Reading a minibinder's interface with RecU

The binder covers a stretch of RecU, the Holliday junction resolvase of Jeotgalibaca porci, made up of an exposed strand edge, the loops beside it and the region near the target's N-terminus. The surface mixes aromatic and charged side chains, and the 69-residue binder meets it mainly with its second helix and fourth strand.

Target sequence: MKYPSNMQNKANNNQGKIFEKLIELGCKKYARANKAFIEKIPEDFHPQKIDKTNGKATGYYKAKAQPDFQGTLQGGRSICFESKYTSADRIKSSVITKNQAECLTMHSDLGAYVGVCCQINKTVAFVPWDTWKNMKKIYGRMYITEEEAKVYQIPSPMYIDFLYLHELGVC

Starting binder: MKKIIFRDGDTKIILLISPEAQKNEELAGKYFEKGMDLVREIKKKAPLKEVKMRFLTPDRIDIDFEFKQ

All structures and binding effects here are model predictions, and experiments might show something different. Each variant is compared with the incumbent, the best design so far.

Binder Arg60, in the fourth strand, rests against target Tyr60 and Lys62. How would Arg60 to Glu affect complex formation? It is predicted to be disfavoured, and no reliable pose emerges. An acid beside a lysine looks attractive, but the longer arginine may cover this patch better.

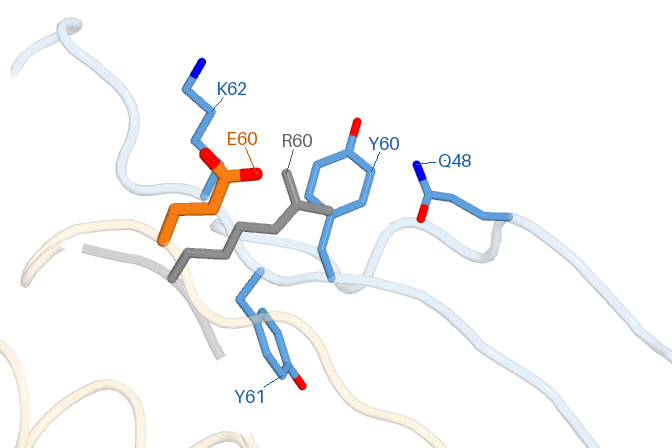
Arg60 to Glu near target Gln48, Tyr60, Tyr61 and Lys62, with the old side chain gray, the new one orange and target residues blue. Here and below, any dashes link polar atoms that lie close in one sampled model; the text goes by what most predictions agree on, which may be fewer bonds.

Would Phe6 to Ile hurt the binder's grip, given that this first-strand ring lies against target Met1 and Tyr3? No, predicted binding holds about steady. Isoleucine makes no lasting contact with the target, suggesting that the ring's contacts contribute little here. The incumbent keeps Phe6.

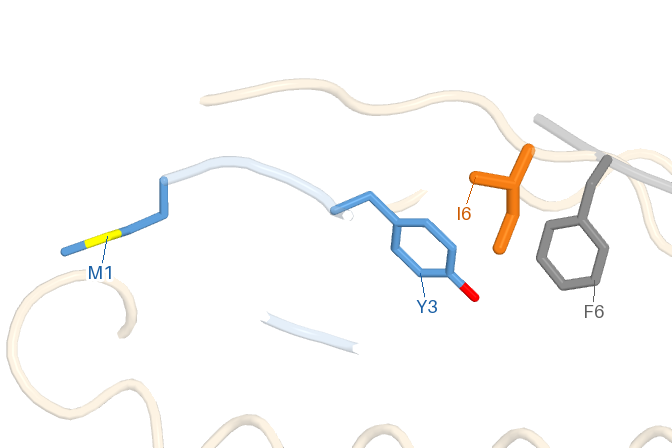
Phe6 to Ile beside target Met1 and Tyr3.

Binder Glu26, in the second helix, only grazes target Tyr85. What would you expect from Glu26 to Arg? Expect roughly unchanged binding, and no change of incumbent. The arginine hydrogen-bonds to the backbone of Tyr85 but sits near the positive target Lys84, while binder Phe6 leaves target Tyr3. Gains and costs may cancel.

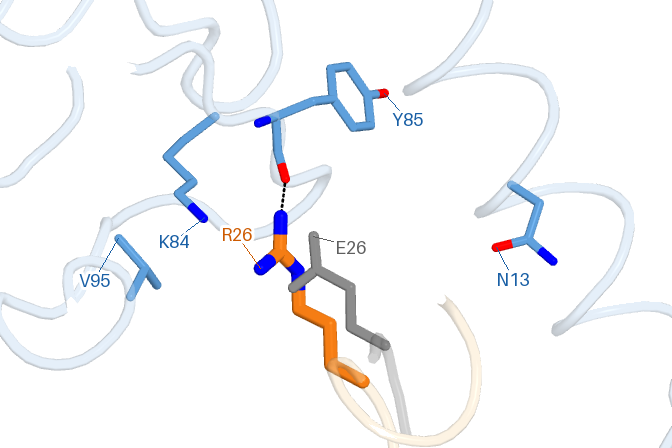
Glu26 to Arg among target Asn13, Lys84, Tyr85 and Val95.

Binder Ile61, in the fourth strand, pairs its backbone with target Tyr61 and also packs against it. Would you call Ile61 to Leu a stronger or weaker binder? Stronger, by prediction, and it becomes the incumbent. Leucine keeps the backbone bond but gives up the packing. Elsewhere, binder Leu27 reaches target Thr97, while binder Tyr31 loses its hydrogen bond to the target Ala63 backbone and binder Glu66 leaves target Lys56. These contacts do not clearly explain the gain.

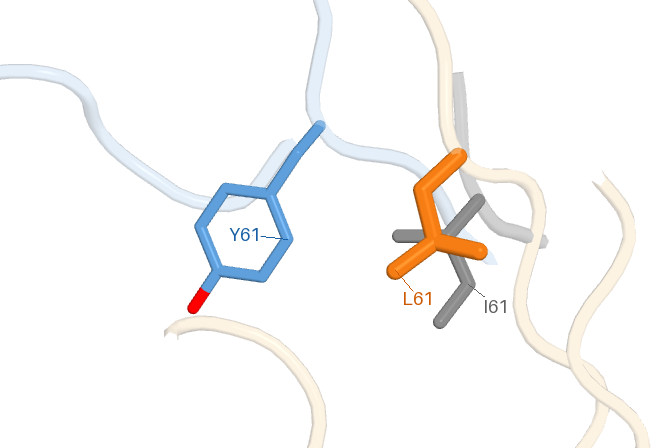
Ile61 to Leu next to target Tyr61.

Does Asp59 to Ser, at a binder loop residue whose backbone bonds to target Ala63, make a weaker binder? Yes, the model finds it weaker. The backbone bond survives, but binder Leu27 loses target Thr97. Aspartate may help shape the loop, or its charge may suit nearby target Lys62.

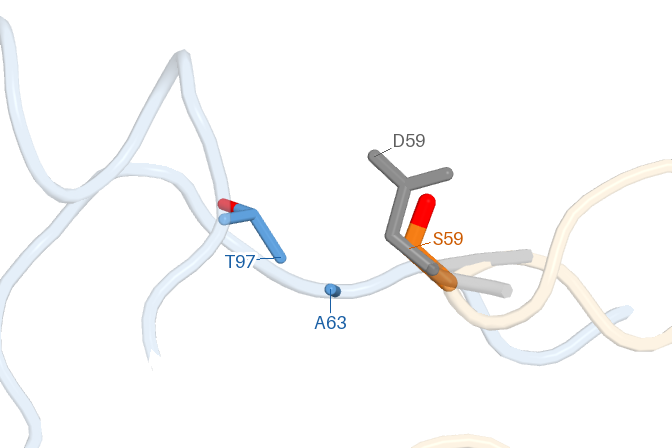
Asp59 to Ser with target Ala63 and Thr97.

Binder Glu25, early in the second helix, has no lasting contact with the target. Should we worry about Glu25 to Pro? Yes, binding is predicted to worsen greatly, and the model cannot place the binder reliably. Proline restricts the backbone and lacks an amide hydrogen, so it may distort a helix that presents many interface residues.

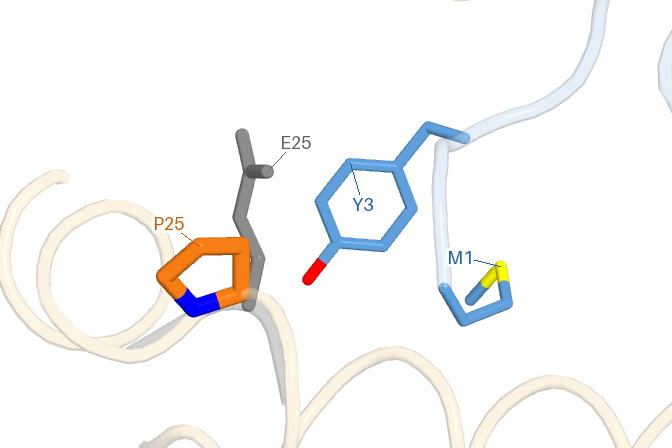
Glu25 to Pro, overlaid on the incumbent's pose, with target Met1 and Tyr3.

Binder Arg60 still lies on target Tyr60 and Lys62, close to the lysine's like charge. What would Arg60 to Leu do to complex formation? It is predicted to be disfavoured. Leucine touches the same residues, and binder Asp59 and Leu61 gain packing on target Ala63 and Tyr61 respectively, though binder Leu27 loses target Thr97. Since both an acid and a hydrophobe fare worse, arginine's reach or its role within the binder may outweigh any repulsion.

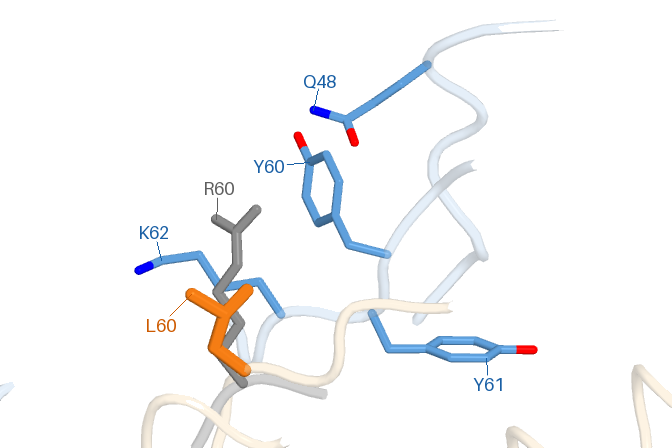
Arg60 to Leu near target Gln48, Tyr60, Tyr61 and Lys62.

Binder Ile63, in the fourth strand, nestles against target Phe45 and Tyr61 and pairs its backbone with target Gly59. Would Ile63 to Lys hurt the grip? Yes, predicted binding is far weaker, with no dependable pose. The likely cost is burying a charge against aromatic rings, along with losing a branched side chain well suited to a strand.

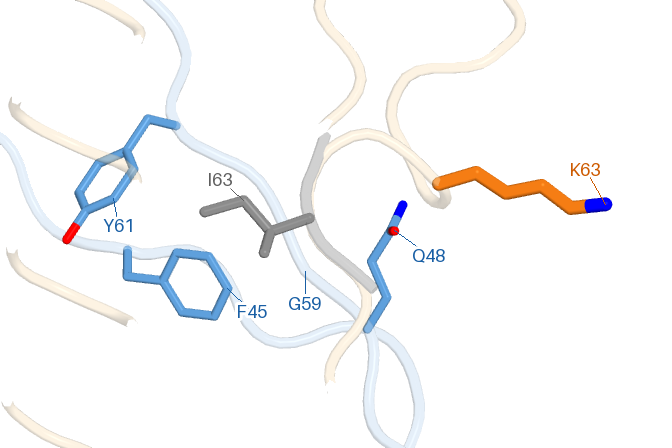
Ile63 to Lys, overlaid on the incumbent's pose, with target Phe45, Gln48, Gly59 and Tyr61.

What would you expect from Arg54 to Asn, at a position in the binder's third strand with no steady hold on the target? Expect weaker binding. Asparagine makes no steady contact either, so the interface offers no explanation. Its poor preference for strands might unsettle the binder's sheet.

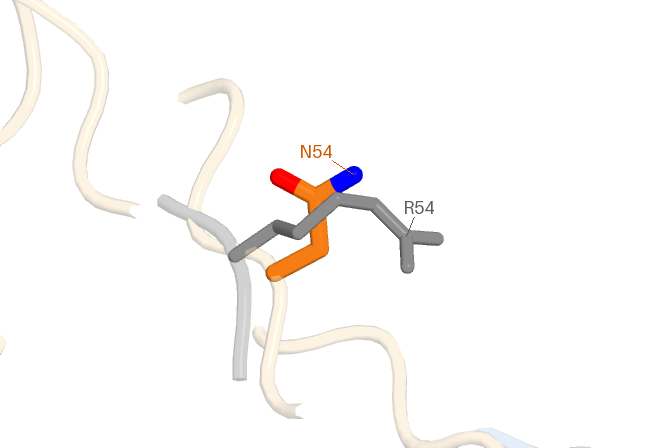
Arg54 to Asn, with no target residue close enough to be drawn.

Binder Phe32, in the second helix, leans on target Pro4 and Gln8 in the incumbent. Would Phe32 to Val give a stronger or weaker binder? Stronger, the model predicts, and this variant takes over as incumbent, carrying Leu61 with it. Valine packs on target Met7 and Ala11. Binder Phe6 also gains Ala11, binder Leu15 gains Met7, and binder Glu26 forms a salt bridge with target Lys10, while binder Ile4 leaves Pro4. The smaller side chain seems to make room for the target's N-terminal helix to settle against the binder.

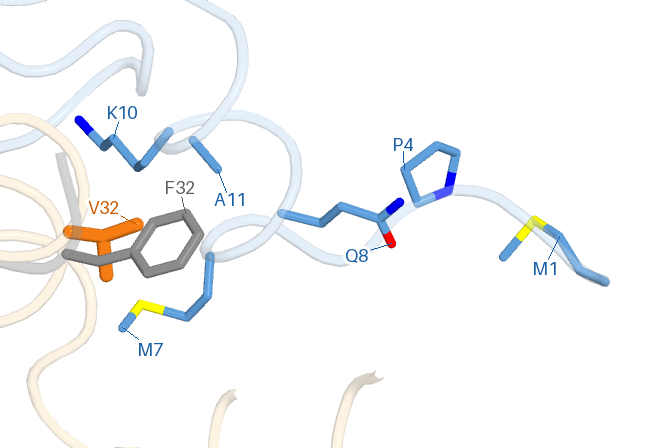
Phe32 to Val with target Met1, Pro4, Met7, Gln8, Lys10 and Ala11.

Binder Lys34, on the same helix, packs against target Glu43 and Tyr61 and hydrogen-bonds to the Glu43 backbone. Does Lys34 to Ile weaken the binder? Yes, predicted binding is weaker. Isoleucine keeps the packing but cannot make that hydrogen bond, and binder Gln69 loses its bond to the target Asn54 backbone. The site appears to want both lysine's greasy stem and its charged tip.

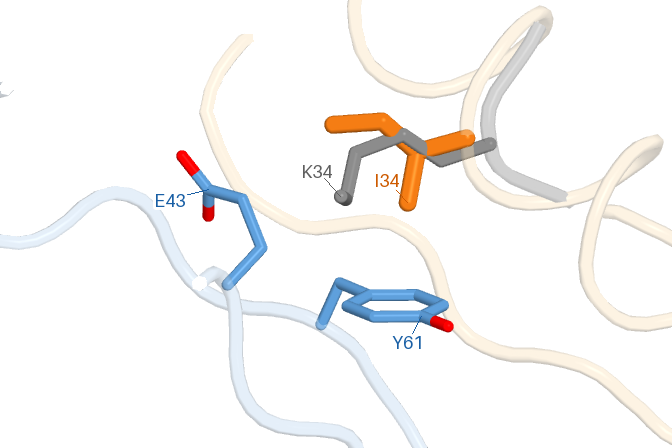
Lys34 to Ile beside target Glu43 and Tyr61.

Is Asp64 to Glu cause for concern, where the binder's fourth strand touches target Thr58? No, it seems to leave predicted binding alone, and the incumbent stays. Glutamate touches Thr58 too. Binder Glu66 regains target Lys56, while binder Phe6 leaves target Gln8 and binder Gln69 loses its bond to target Asn54. There is apparently room for either acid.

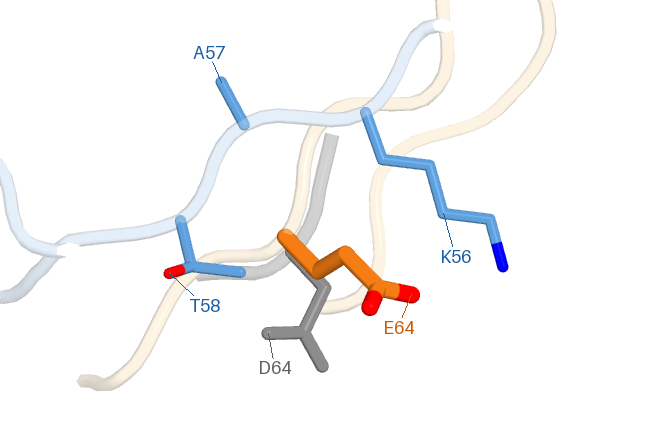
Asp64 to Glu along target Lys56, Ala57 and Thr58.

Binder Glu33, in the second helix, lies against target Lys10. How would Glu33 to Lys affect complex formation? It is predicted to be strongly disfavoured. The pose shifts, leaving the new lysine on target Asn13 and near the positive Lys17. Binder Phe6 loses target Gln8 and Ala11, and binder Leu15 loses target Met7. Charge repulsion probably dislodges the target's lysine-bearing helix.

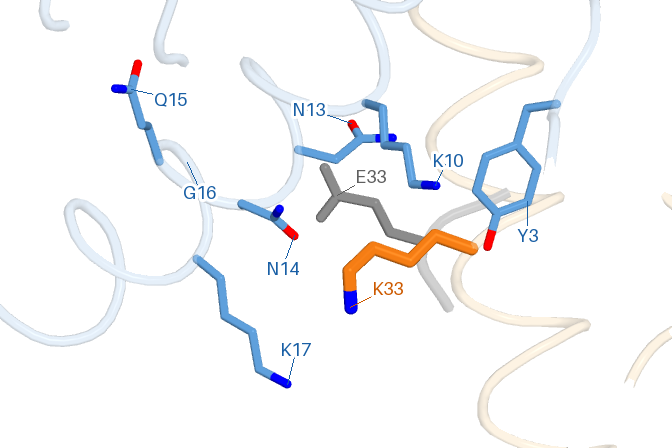
Glu33 to Lys with target Tyr3, Lys10, Asn13, Asn14, Gln15, Gly16 and Lys17.

Would Gly35 to Ala hurt the grip, at a second-helix position that just brushes target Tyr61? Yes, the model predicts a large loss. Alanine also only brushes Tyr61, yet binder Asn24 leaves target Ser94, and binder Glu26 loses its links to target Lys10 and Thr86. Alanine usually favours helices, but here even a methyl group may crowd the packing and move this one.

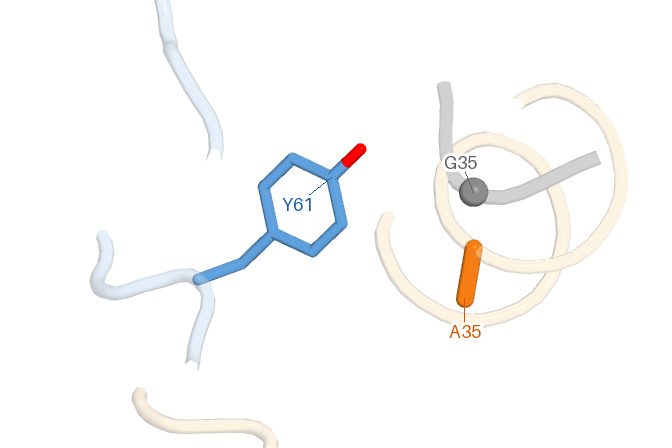
Gly35 to Ala next to target Tyr61.

Binder Tyr31, also in the second helix, hydrogen-bonds to target Glu43 and packs against Glu43, Tyr61 and Ala63. What would you expect from Tyr31 to Asn? Expect much weaker binding, with no trustworthy pose. Asparagine can form hydrogen bonds, but is probably too short to reach the glutamate or fill the ring's space.

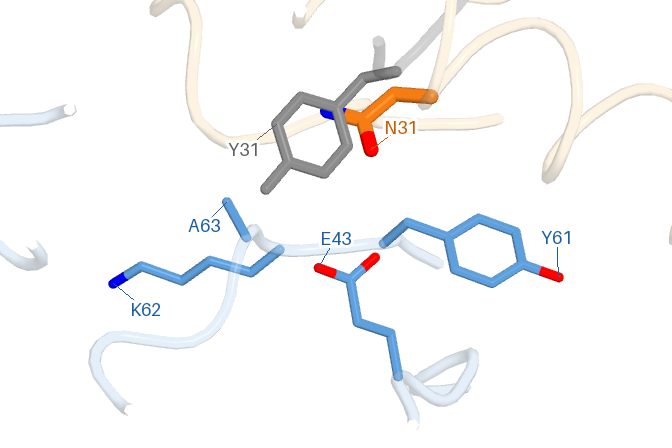
Tyr31 to Asn with target Glu43, Tyr61, Lys62 and Ala63.

Binder Glu26 now forms a salt bridge with target Lys10, and both touches and hydrogen-bonds to target Thr86. Would Glu26 to Trp make a stronger or weaker binder? Far weaker, by prediction. Tryptophan packs on target Tyr85, Thr86 and Val95, but the polar links vanish. Binder Phe6, Asn24 and Glu25 also lose target Ala11, Ser94 and Met7, respectively. Arginine was tolerated here before the salt bridge formed, so the position may have grown more demanding since Val32, or the rigid ring may simply fit badly.

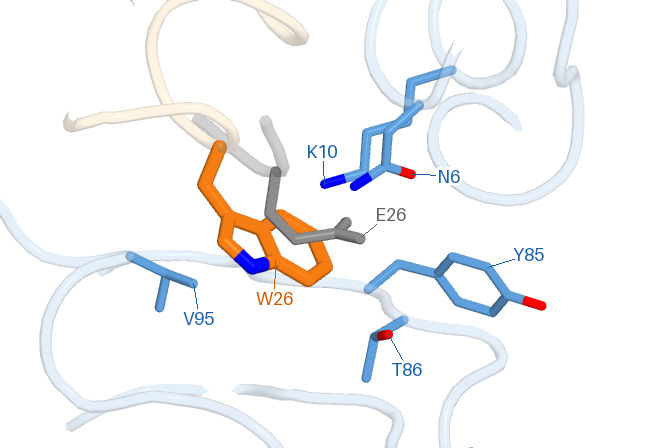
Glu26 to Trp among target Asn6, Lys10, Tyr85, Thr86 and Val95.

The best design overall carries Ile61 to Leu and Phe32 to Val. It is predicted to bind far better than the starting binder, with a confidently modelled interface.

Final binder: MKKIIFRDGDTKIILLISPEAQKNEELAGKYVEKGMDLVREIKKKAPLKEVKMRFLTPDRLDIDFEFKQ

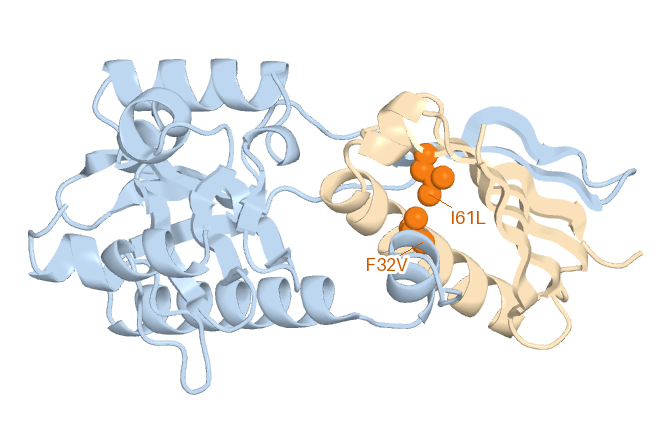
The final complex, with the target pale blue, the binder pale orange and the side chains that differ from the start as orange spheres.

The predictions favour a binder strand that pairs its backbone with target Gly55, Ala57, Gly59 and Tyr61. Target Phe45 and Tyr61 call for hydrophobic cover, supplied by binder Ile63, Leu38, Phe65 and Tyr31. Along this edge, leucine is preferred to isoleucine at binder position 61, Asp59 and Arg60 are worth keeping, and position 64 accepts either acid.

On the binder's helix, the predictions favour Tyr31 and Lys34 to engage target Glu43, a small hydrophobe at 32 to admit target Met7 and Ala11, acids at 26 and 33 facing target Lys10, and glycine at 35. They argue against a charge at 63, a positive charge at 33, a bulky ring at 26 or 32, and changes that may strain the binder's own fold, such as proline at 25 or asparagine at 54.